Student: What is the starting design, and how does it sit on its target?

Tutor: It is an antibody Fv against a DUF465 domain-containing protein from an Acidobacteriota bacterium. The structures and binding changes we discuss all come from computer prediction, with no laboratory measurement behind them.

Student: Here are the sequences, with the heavy chain (HC) and light chain (LC) each numbered sequentially.

Target: MAMSVLIGETEAREQLMASNEEFRRLAAEHQVYAEQLEKLTHRSHLSEEEKLQEITLKKKKLMLKDQMYSIVQRHRRQAEVQSR

Starting design: VH: QVQLVQSGAEVKKPGASVKVSCKASGYGFTSSPISWVRQAPGQGIEWMGWIFLKTGITNYAQKVQGRVTMTTDRSTSTAYMDLRSLRSDDTAVYYCARLPPPGFTTTSKEYNKDVWGQGTTVTVSS VL: DVVMTQSPLSLPVTLGQPASISCRSSQSLELAGVLFGINWFQQRPGQSPRRLIYKGSKRDSGVPDRFSGSGSGTDFTLKISRVEAEDVGFYYCMQANYIPLTFGGGTKVEIK

In silico complex, binder last:
Amino acid sequence: MAMSVLIGETEAREQLMASNEEFRRLAAEHQVYAEQLEKLTHRSHLSEEEKLQEITLKKKKLMLKDQMYSIVQRHRRQAEVQSR
Amino acid sequence: QVQLVQSGAEVKKPGASVKVSCKASGYGFTSSPISWVRQAPGQGIEWMGWIFLKTGITNYAQKVQGRVTMTTDRSTSTAYMDLRSLRSDDTAVYYCARLPPPGFTTTSKEYNKDVWGQGTTVTVSS
Amino acid sequence: DVVMTQSPLSLPVTLGQPASISCRSSQSLELAGVLFGINWFQQRPGQSPRRLIYKGSKRDSGVPDRFSGSGSGTDFTLKISRVEAEDVGFYYCMQANYIPLTFGGGTKVEIK
Repeated sequence: MAMSVLIGETEAREQLMASNEEFRRLAAEHQVYAEQLEKLTHRSHLSEEEKLQEITLKKKKLMLKDQMYSIVQRHRRQAEVQSR
Repeated sequence: QVQLVQSGAEVKKPGASVKVSCKASGYGFTSSPISWVRQAPGQGIEWMGWIFLKTGITNYAQKVQGRVTMTTDRSTSTAYMDLRSLRSDDTAVYYCARLPPPGFTTTSKEYNKDVWGQGTTVTVSS
Repeated sequence: DVVMTQSPLSLPVTLGQPASISCRSSQSLELAGVLFGINWFQQRPGQSPRRLIYKGSKRDSGVPDRFSGSGSGTDFTLKISRVEAEDVGFYYCMQANYIPLTFGGGTKVEIK
């Protein structure tokens, strides 16, 4: 059955990191937003502008995660079709 | 702390092959790949490719594509770089390194730190 | 491939004087509005390289504060405010935004 032979998500992600420039850019952008978000969560007090920035960063990070997930799942199915 | 320890110096003749090892120690392999780079005498640094230690997935620089094979042994946490059909201009110090690649994340507080092997001198001469 | 062009190739300096090394990339190394994959390495004679600066301006732990990095877009600078004898060696910029990873040609810092 096709689903029982799909490569794992970890392997697929590493294949994409090795070979797919778009995926690498998405992963790098995700890391940039994650780091910016971490700086905000380390503060004891956030201004109203900083609270809005935090929400915006969370949304951007989620969008990138969803885009990467879609690419990973498509890659897993394509790798299964071409599997040797 | 992660350390990378490489095999010793090699002297080879043109047409031979060389296999350099790179043993990772400390807290094992991360999701970050190990890169191989080389530096010819008096020259800059050239990236040869990388390998993910967990899966063995590789990406080779185009200049060495077809002559290089990178592999791993997960049981010993060791990466290998095999360069074939050696020429005199392959004479260089070869390094394995964990370089800061784009998009890699780690949960370790040391996720940004580079780690380099000590280098392996490969001399190719008649 | 992203070309990293370093200048000068050789930089003789007097102890205690400043040194400045320039690096230019063929593509922007900004990602999401910030510098991301631009790094500076030091290689002392007979040693492996070690990173001094990452993300253009961030100093690695244990790196003396006389080293500083700056830049934006495609233009980057490494400065040593007061050169010491232990600073002799080669300095390389490197970009990690794109595969293949590419290094500048290097700058030899030496005491005159």

Tutor: The site is mostly helical. HC Trp50, Phe52, Thr55, Ile57 and Asn59, in CDR-H2, cover the target from Glu11 to Ala18, while CDR-H3 reaches its Met17 and Gln31. LC CDR-L1 lies along target Ala28 to Tyr33. LC Ile99 meets target Arg24, and LC Lys55 forms a salt bridge with target Glu35.

Student: What does HC Y111H do?

Tutor: Predicted affinity holds steady. HC Tyr111 has no lasting target contact and histidine only grazes target Gln31, so the starting sequence remains the working design.

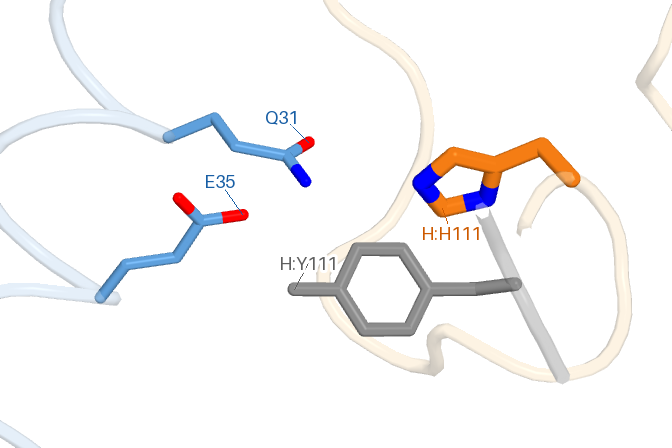
HC Y111H near target Gln31 and Glu35, with the old side chain gray, the new one orange and the target's residues blue. Only one of the repeated predictions is pictured each time, with dashes for its possible hydrogen bonds; the description keeps to bonds found in a majority of the models.

Student: And HC F52I+T58K?

Tutor: It is predicted to weaken binding, and the variant cannot be placed reliably. HC Phe52 lies against target Glu14 and Ala18, while HC Thr58 only skims Ala18. Losing the broad aromatic face may be the cost, though the added lysine could contribute.

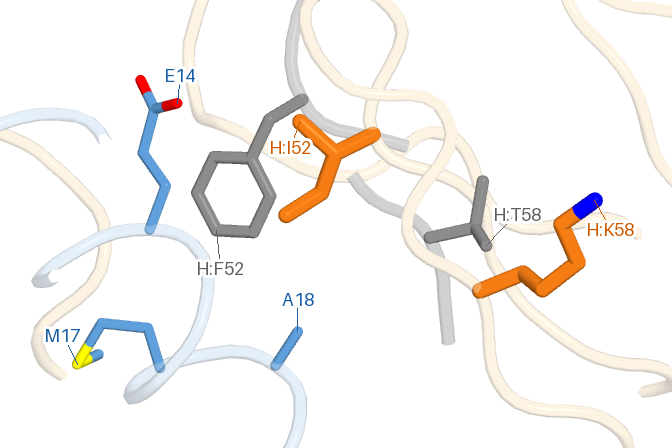
HC F52I+T58K with target Glu14, Met17 and Ala18.

Student: What about LC F36Y?

Tutor: It performs about the same in silico and is not kept. Tyrosine stays against target Ala28 and Val32, and the contact with target Gln31 becomes a hydrogen bond. A hydroxyl must give up water to make such a bond, which may cancel the benefit.

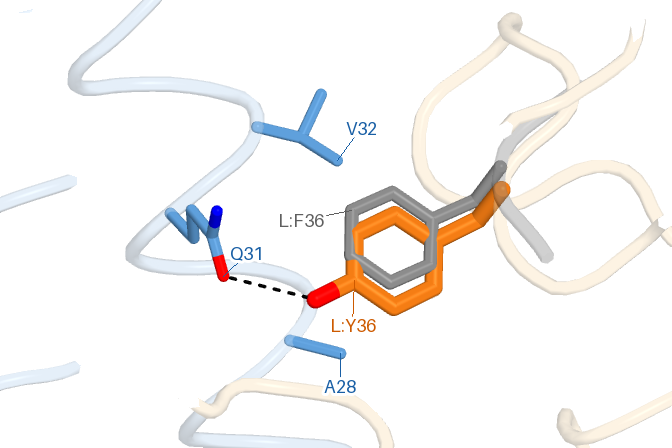
LC F36Y with target Ala28, Gln31 and Val32.

Student: How does HC W50M+F52P+I57K fare?

Tutor: Predicted affinity falls sharply, leaving no trustworthy pose. Both aromatic rings around target Ala18 go, and a charge replaces the isoleucine lying along target Glu11, Glu14 and Gln15. Proline may also distort the loop, but these effects cannot be separated.

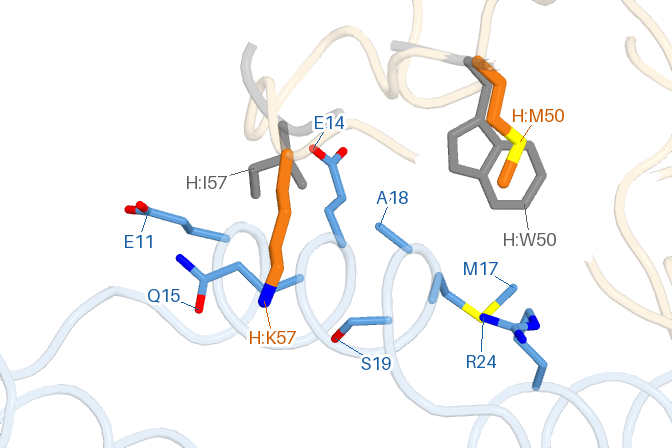
HC I57K and W50M overlaid on the earlier pose, with target residues including Glu14, Gln15 and Ala18.

Student: What happens with HC F52Y+Y111K+N112S?

Tutor: It underperforms in silico, and its placement is uncertain. Of the replaced residues, only HC Phe52 steadily touches the target, so a hydroxyl may fit poorly beside target Glu14 and Ala18. The other mutations could instead be reshaping CDR-H3.

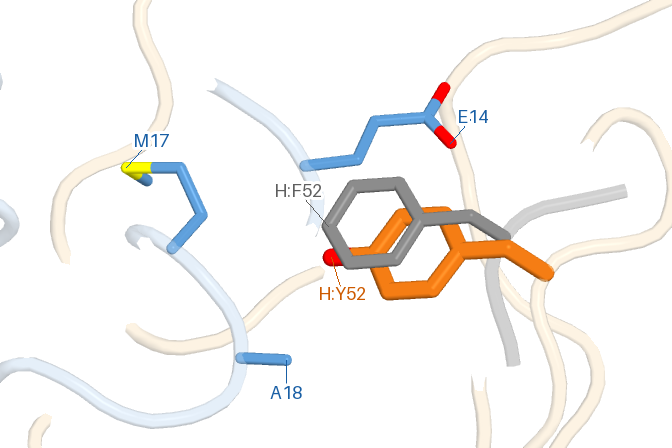
HC F52Y with target Glu14, Met17 and Ala18.

Student: And HC W50R+G103Y with LC K55H?

Tutor: This is predicted to weaken binding greatly, with no dependable pose. A charge replaces the ring against target Ala18, a bulky residue replaces a glycine close to the target helix, and the lysine paired with target Glu35 is gone. Any of these could be responsible.

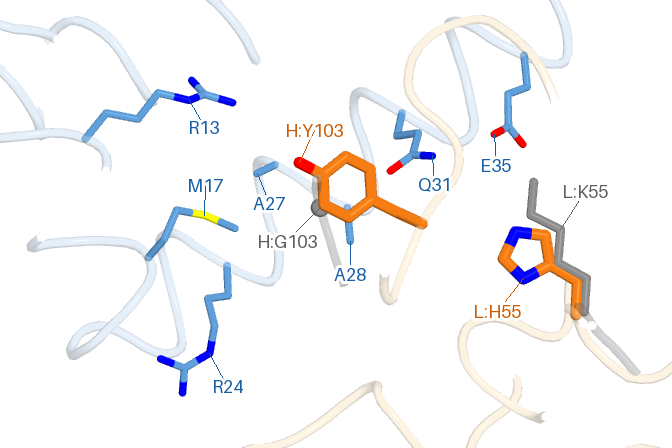
HC G103Y and LC K55H overlaid on the earlier pose, with target residues including Met17, Gln31 and Glu35.

Student: What does HC G103N+Y111W give?

Tutor: Predicted affinity is essentially unchanged, so the working design stays. HC Gly103 brushes target Met17 and residues from Arg24 to Gln31, whereas asparagine brushes just Met17. The tryptophan makes no steady contact, and the LC Ala96 backbone gains a hydrogen bond to target Arg24.

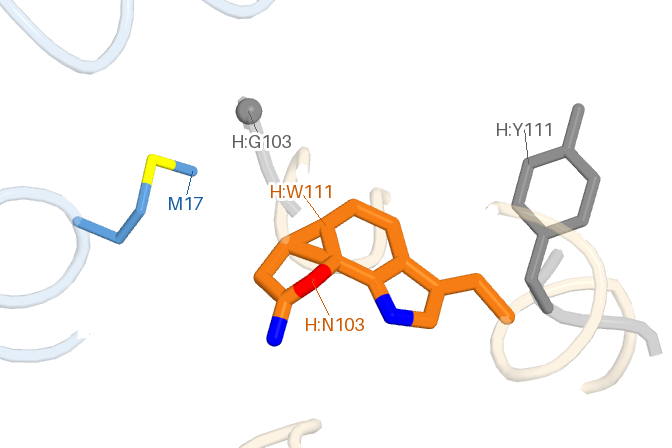
HC G103N+Y111W near target Met17, with the old binder overlaid on the new pose.

Student: How about HC I57G+N112Q?

Tutor: The variant underperforms badly in silico, and no pose is convincing. Glycine leaves no side chain where HC Ile57 meets target Glu11, Glu14 and Gln15, and it may loosen CDR-H2. HC Asn112 has no steady target contact, but its mutation could act indirectly.

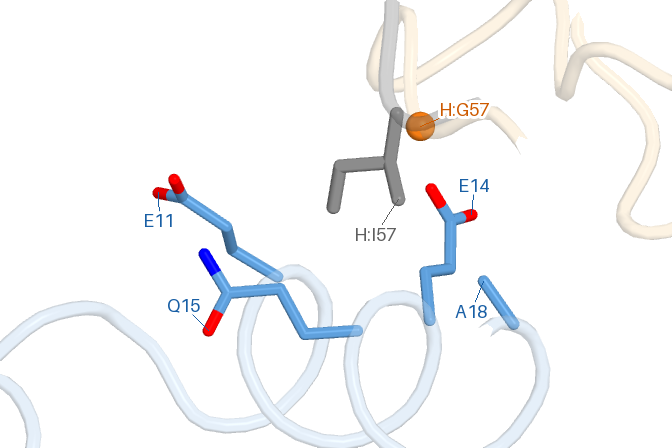
HC I57G overlaid on the earlier pose, with target Glu11, Glu14, Gln15 and Ala18.

Student: And HC K54D+F104I with LC A32G?

Tutor: Predicted affinity falls steeply, and the binding pose is unresolved. Aspartate brings negative charge near target Glu14, the HC ring against target Met17 disappears, and so does the LC methyl against target Val32 and Tyr33. Repulsion and lost packing are both plausible.

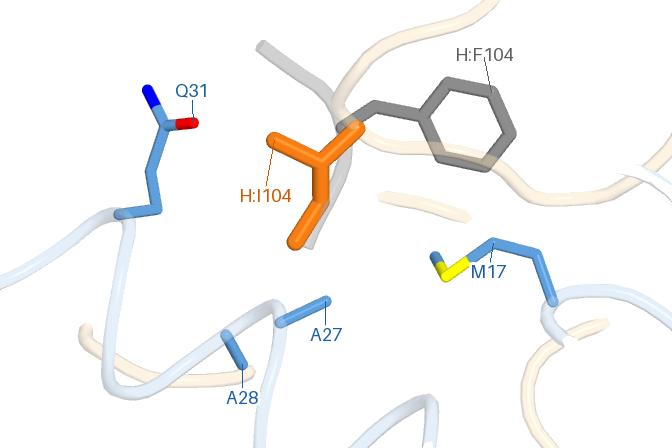
HC F104I with target Met17, Ala27, Ala28 and Gln31.

Student: What comes of HC P102A+Y111W?

Tutor: It is predicted to strengthen binding and becomes the working design. HC Pro102 just grazes target Met17; alanine also grazes target Ala28 and Gln31, and the HC Gly103 backbone now hydrogen-bonds to that glutamine. Removing proline may let the loop settle closer. The tryptophan still has no steady contact, but neither mutation is tested alone.

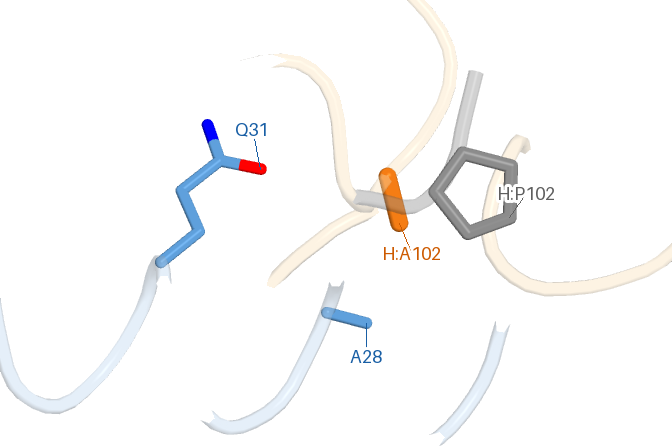
HC P102A with target Ala28 and Gln31.

Student: What about HC F52V+N59V with LC L31Y?

Tutor: A large fall in predicted affinity follows, with no reliable placement. The HC ring against target Glu14 is lost, and valine cannot replace the side-chain hydrogen bond from HC Asn59 to the target Ala18 backbone. Tyrosine may also be too large beside target Ala28 and Val32.

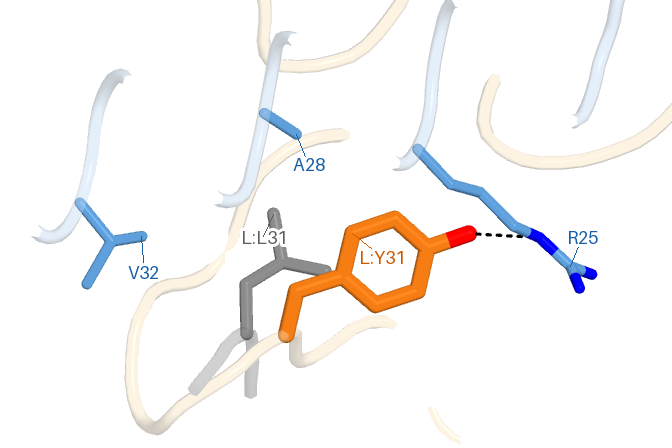
LC L31Y with target Arg25, Ala28 and Val32.

Student: And LC L31V?

Tutor: Predicted affinity rises, and the mutation joins the working design. Leucine only skims target Ala28 and Val32 at this stage, whereas valine nestles against both and target Glu29. The shorter side chain probably allows a closer fit. HC Trp50 and the LC Ala96 backbone also pick up target Arg24, although HC Gly103 loses its bond to target Gln31.

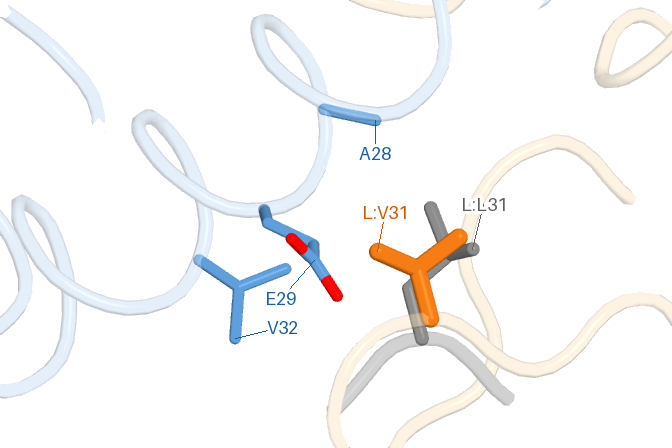
LC L31V with target Ala28, Glu29 and Val32.

Student: How does HC F52V+T55S with LC V34Q do?

Tutor: It underperforms the working design in silico. HC Phe52 covers target Glu14, Met17 and Ala18, but valine hardly reaches Ala18. The serine lacks threonine's hydrogen bond to target Glu14, and other contacts loosen, including the bond to target Arg24. LC Gln34 still touches target Val32, so I suspect the missing ring, though it is not isolated.

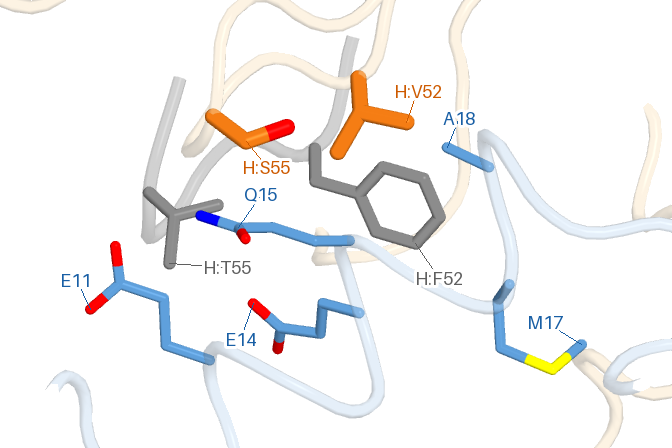
HC F52V+T55S with target residues including Glu14, Met17 and Ala18.

Student: What does LC K55S+I99Q do?

Tutor: The pair is predicted to weaken binding. Serine gives up the salt bridge to target Glu35, although LC Lys58 takes it over. Glutamine keeps isoleucine's contact with target Arg24 but loses those with target Ser19 and Glu21. HC Trp50 and Phe52 also lose contacts with target Ala18, suggesting a shift that a regained bond to target Gln31 cannot offset.

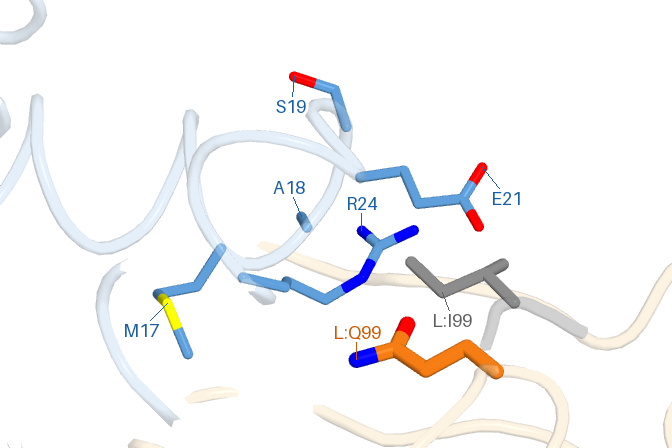
LC I99Q with target residues including Ser19, Glu21 and Arg24.

Student: And HC K54F?

Tutor: Predicted affinity falls. The lysine has no steady contact and phenylalanine merely brushes target Glu14, so contacts do not explain it. Positive charge may help at a distance near this acidic patch.

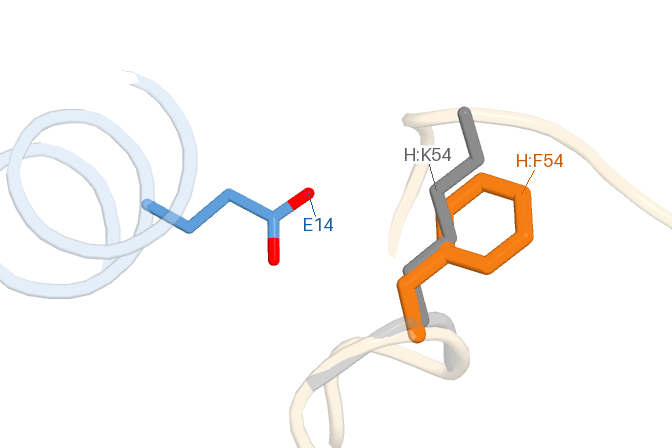
HC K54F with target Glu14.

Student: What about HC T55S+I57A with LC I99L?

Tutor: It outperforms the working design in silico and replaces it. HC Ser55 keeps threonine's contacts with target Glu11 and Glu14 and adds a backbone hydrogen bond to Glu14. HC Ala57 retains only target Gln15. LC Leu99 still lies against target Ser19 and Arg24, without the backbone bond to target Glu21. Smaller side chains may let CDR-H2 approach more closely, but the credit is shared, and T55S also appears in an earlier variant that loses ground.

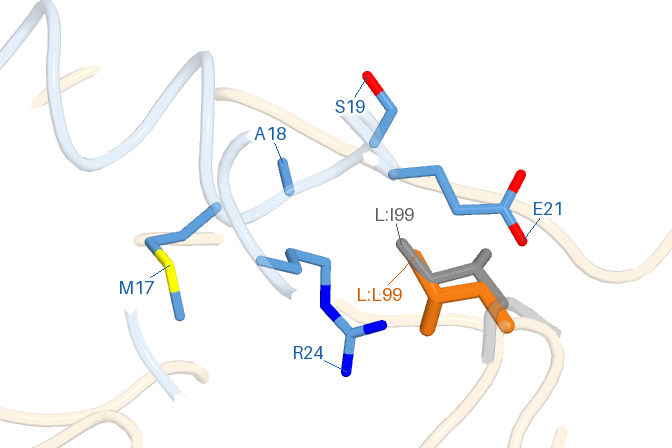
LC I99L with target residues including Ser19, Glu21 and Arg24.

Student: How does LC A96S fare?

Tutor: Predicted affinity stays level, and the mutation is left out. Both residues hydrogen-bond to target Arg24 through the backbone, which probably makes this small side-chain change unimportant.

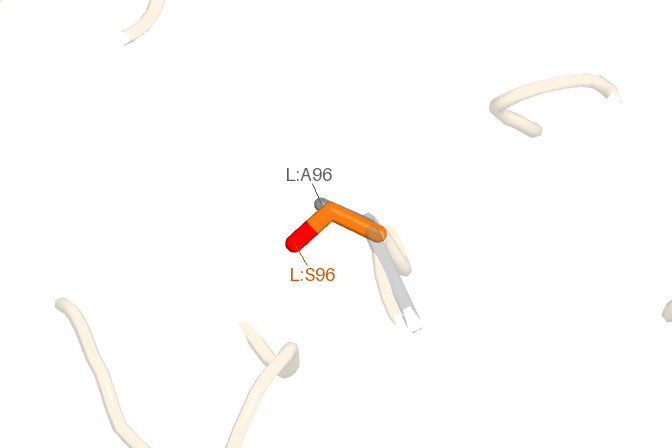
Close-up of LC A96S.

Student: And LC A32L?

Tutor: It is predicted to leave binding much the same, so alanine stays. Leucine keeps target Val32 and Tyr33 and also reaches target Glu29, but the extra contact brings no evident benefit.

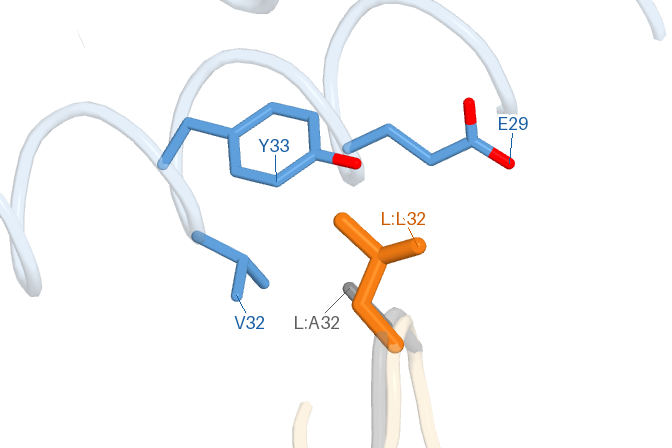
LC A32L with target Glu29, Val32 and Tyr33.

Student: Which design is best overall?

Tutor: The one carrying HC T55S+I57A+P102A+Y111W and LC L31V+I99L. It far outperforms the start in silico, and its interface is confidently predicted.

Final design: VH: QVQLVQSGAEVKKPGASVKVSCKASGYGFTSSPISWVRQAPGQGIEWMGWIFLKSGATNYAQKVQGRVTMTTDRSTSTAYMDLRSLRSDDTAVYYCARLPPAGFTTTSKEWNKDVWGQGTTVTVSS VL: DVVMTQSPLSLPVTLGQPASISCRSSQSLEVAGVLFGINWFQQRPGQSPRRLIYKGSKRDSGVPDRFSGSGSGTDFTLKISRVEAEDVGFYYCMQANYLPLTFGGGTKVEIK

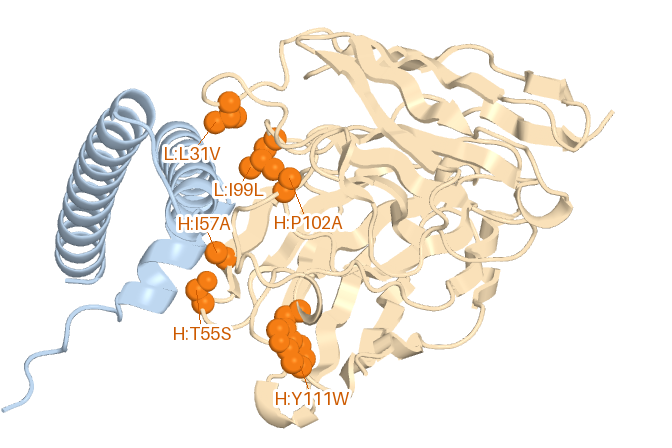
The whole final complex, with the target pale blue, the binder pale orange and side chains that differ from the start as orange spheres.

Student: So what does this target want from a binder?

Tutor: The predictions favor aromatic cover over target Met17 and Ala18, from HC Trp50, Phe52 and Phe104. Every variant replacing one of these underperforms, though always alongside other mutations. Beside them, the favored design has small residues at HC 55 and 57, with Ser55 hydrogen-bonding to target Glu14 and HC Asn59 to the target Ala18 backbone.

Along target Ala28 to Tyr33, the predictions favor nonpolar packing: a compact valine at LC 31, supported by LC Ala32, Val34 and Phe36. LC Leu99 lies against target Ser19 and Arg24, and LC Lys55 pairs with target Glu35. Binder backbone supplies further hydrogen bonds, from LC Ala96 and Asn97 to target Arg24 and from HC Gly103 to target Gln31.

The clearest thing to avoid is phenylalanine in place of HC Lys54. More tentatively, the predictions disfavor aspartate there, glycine or lysine at HC 57, tyrosine at HC 103 or LC 31, and glutamine at LC 99.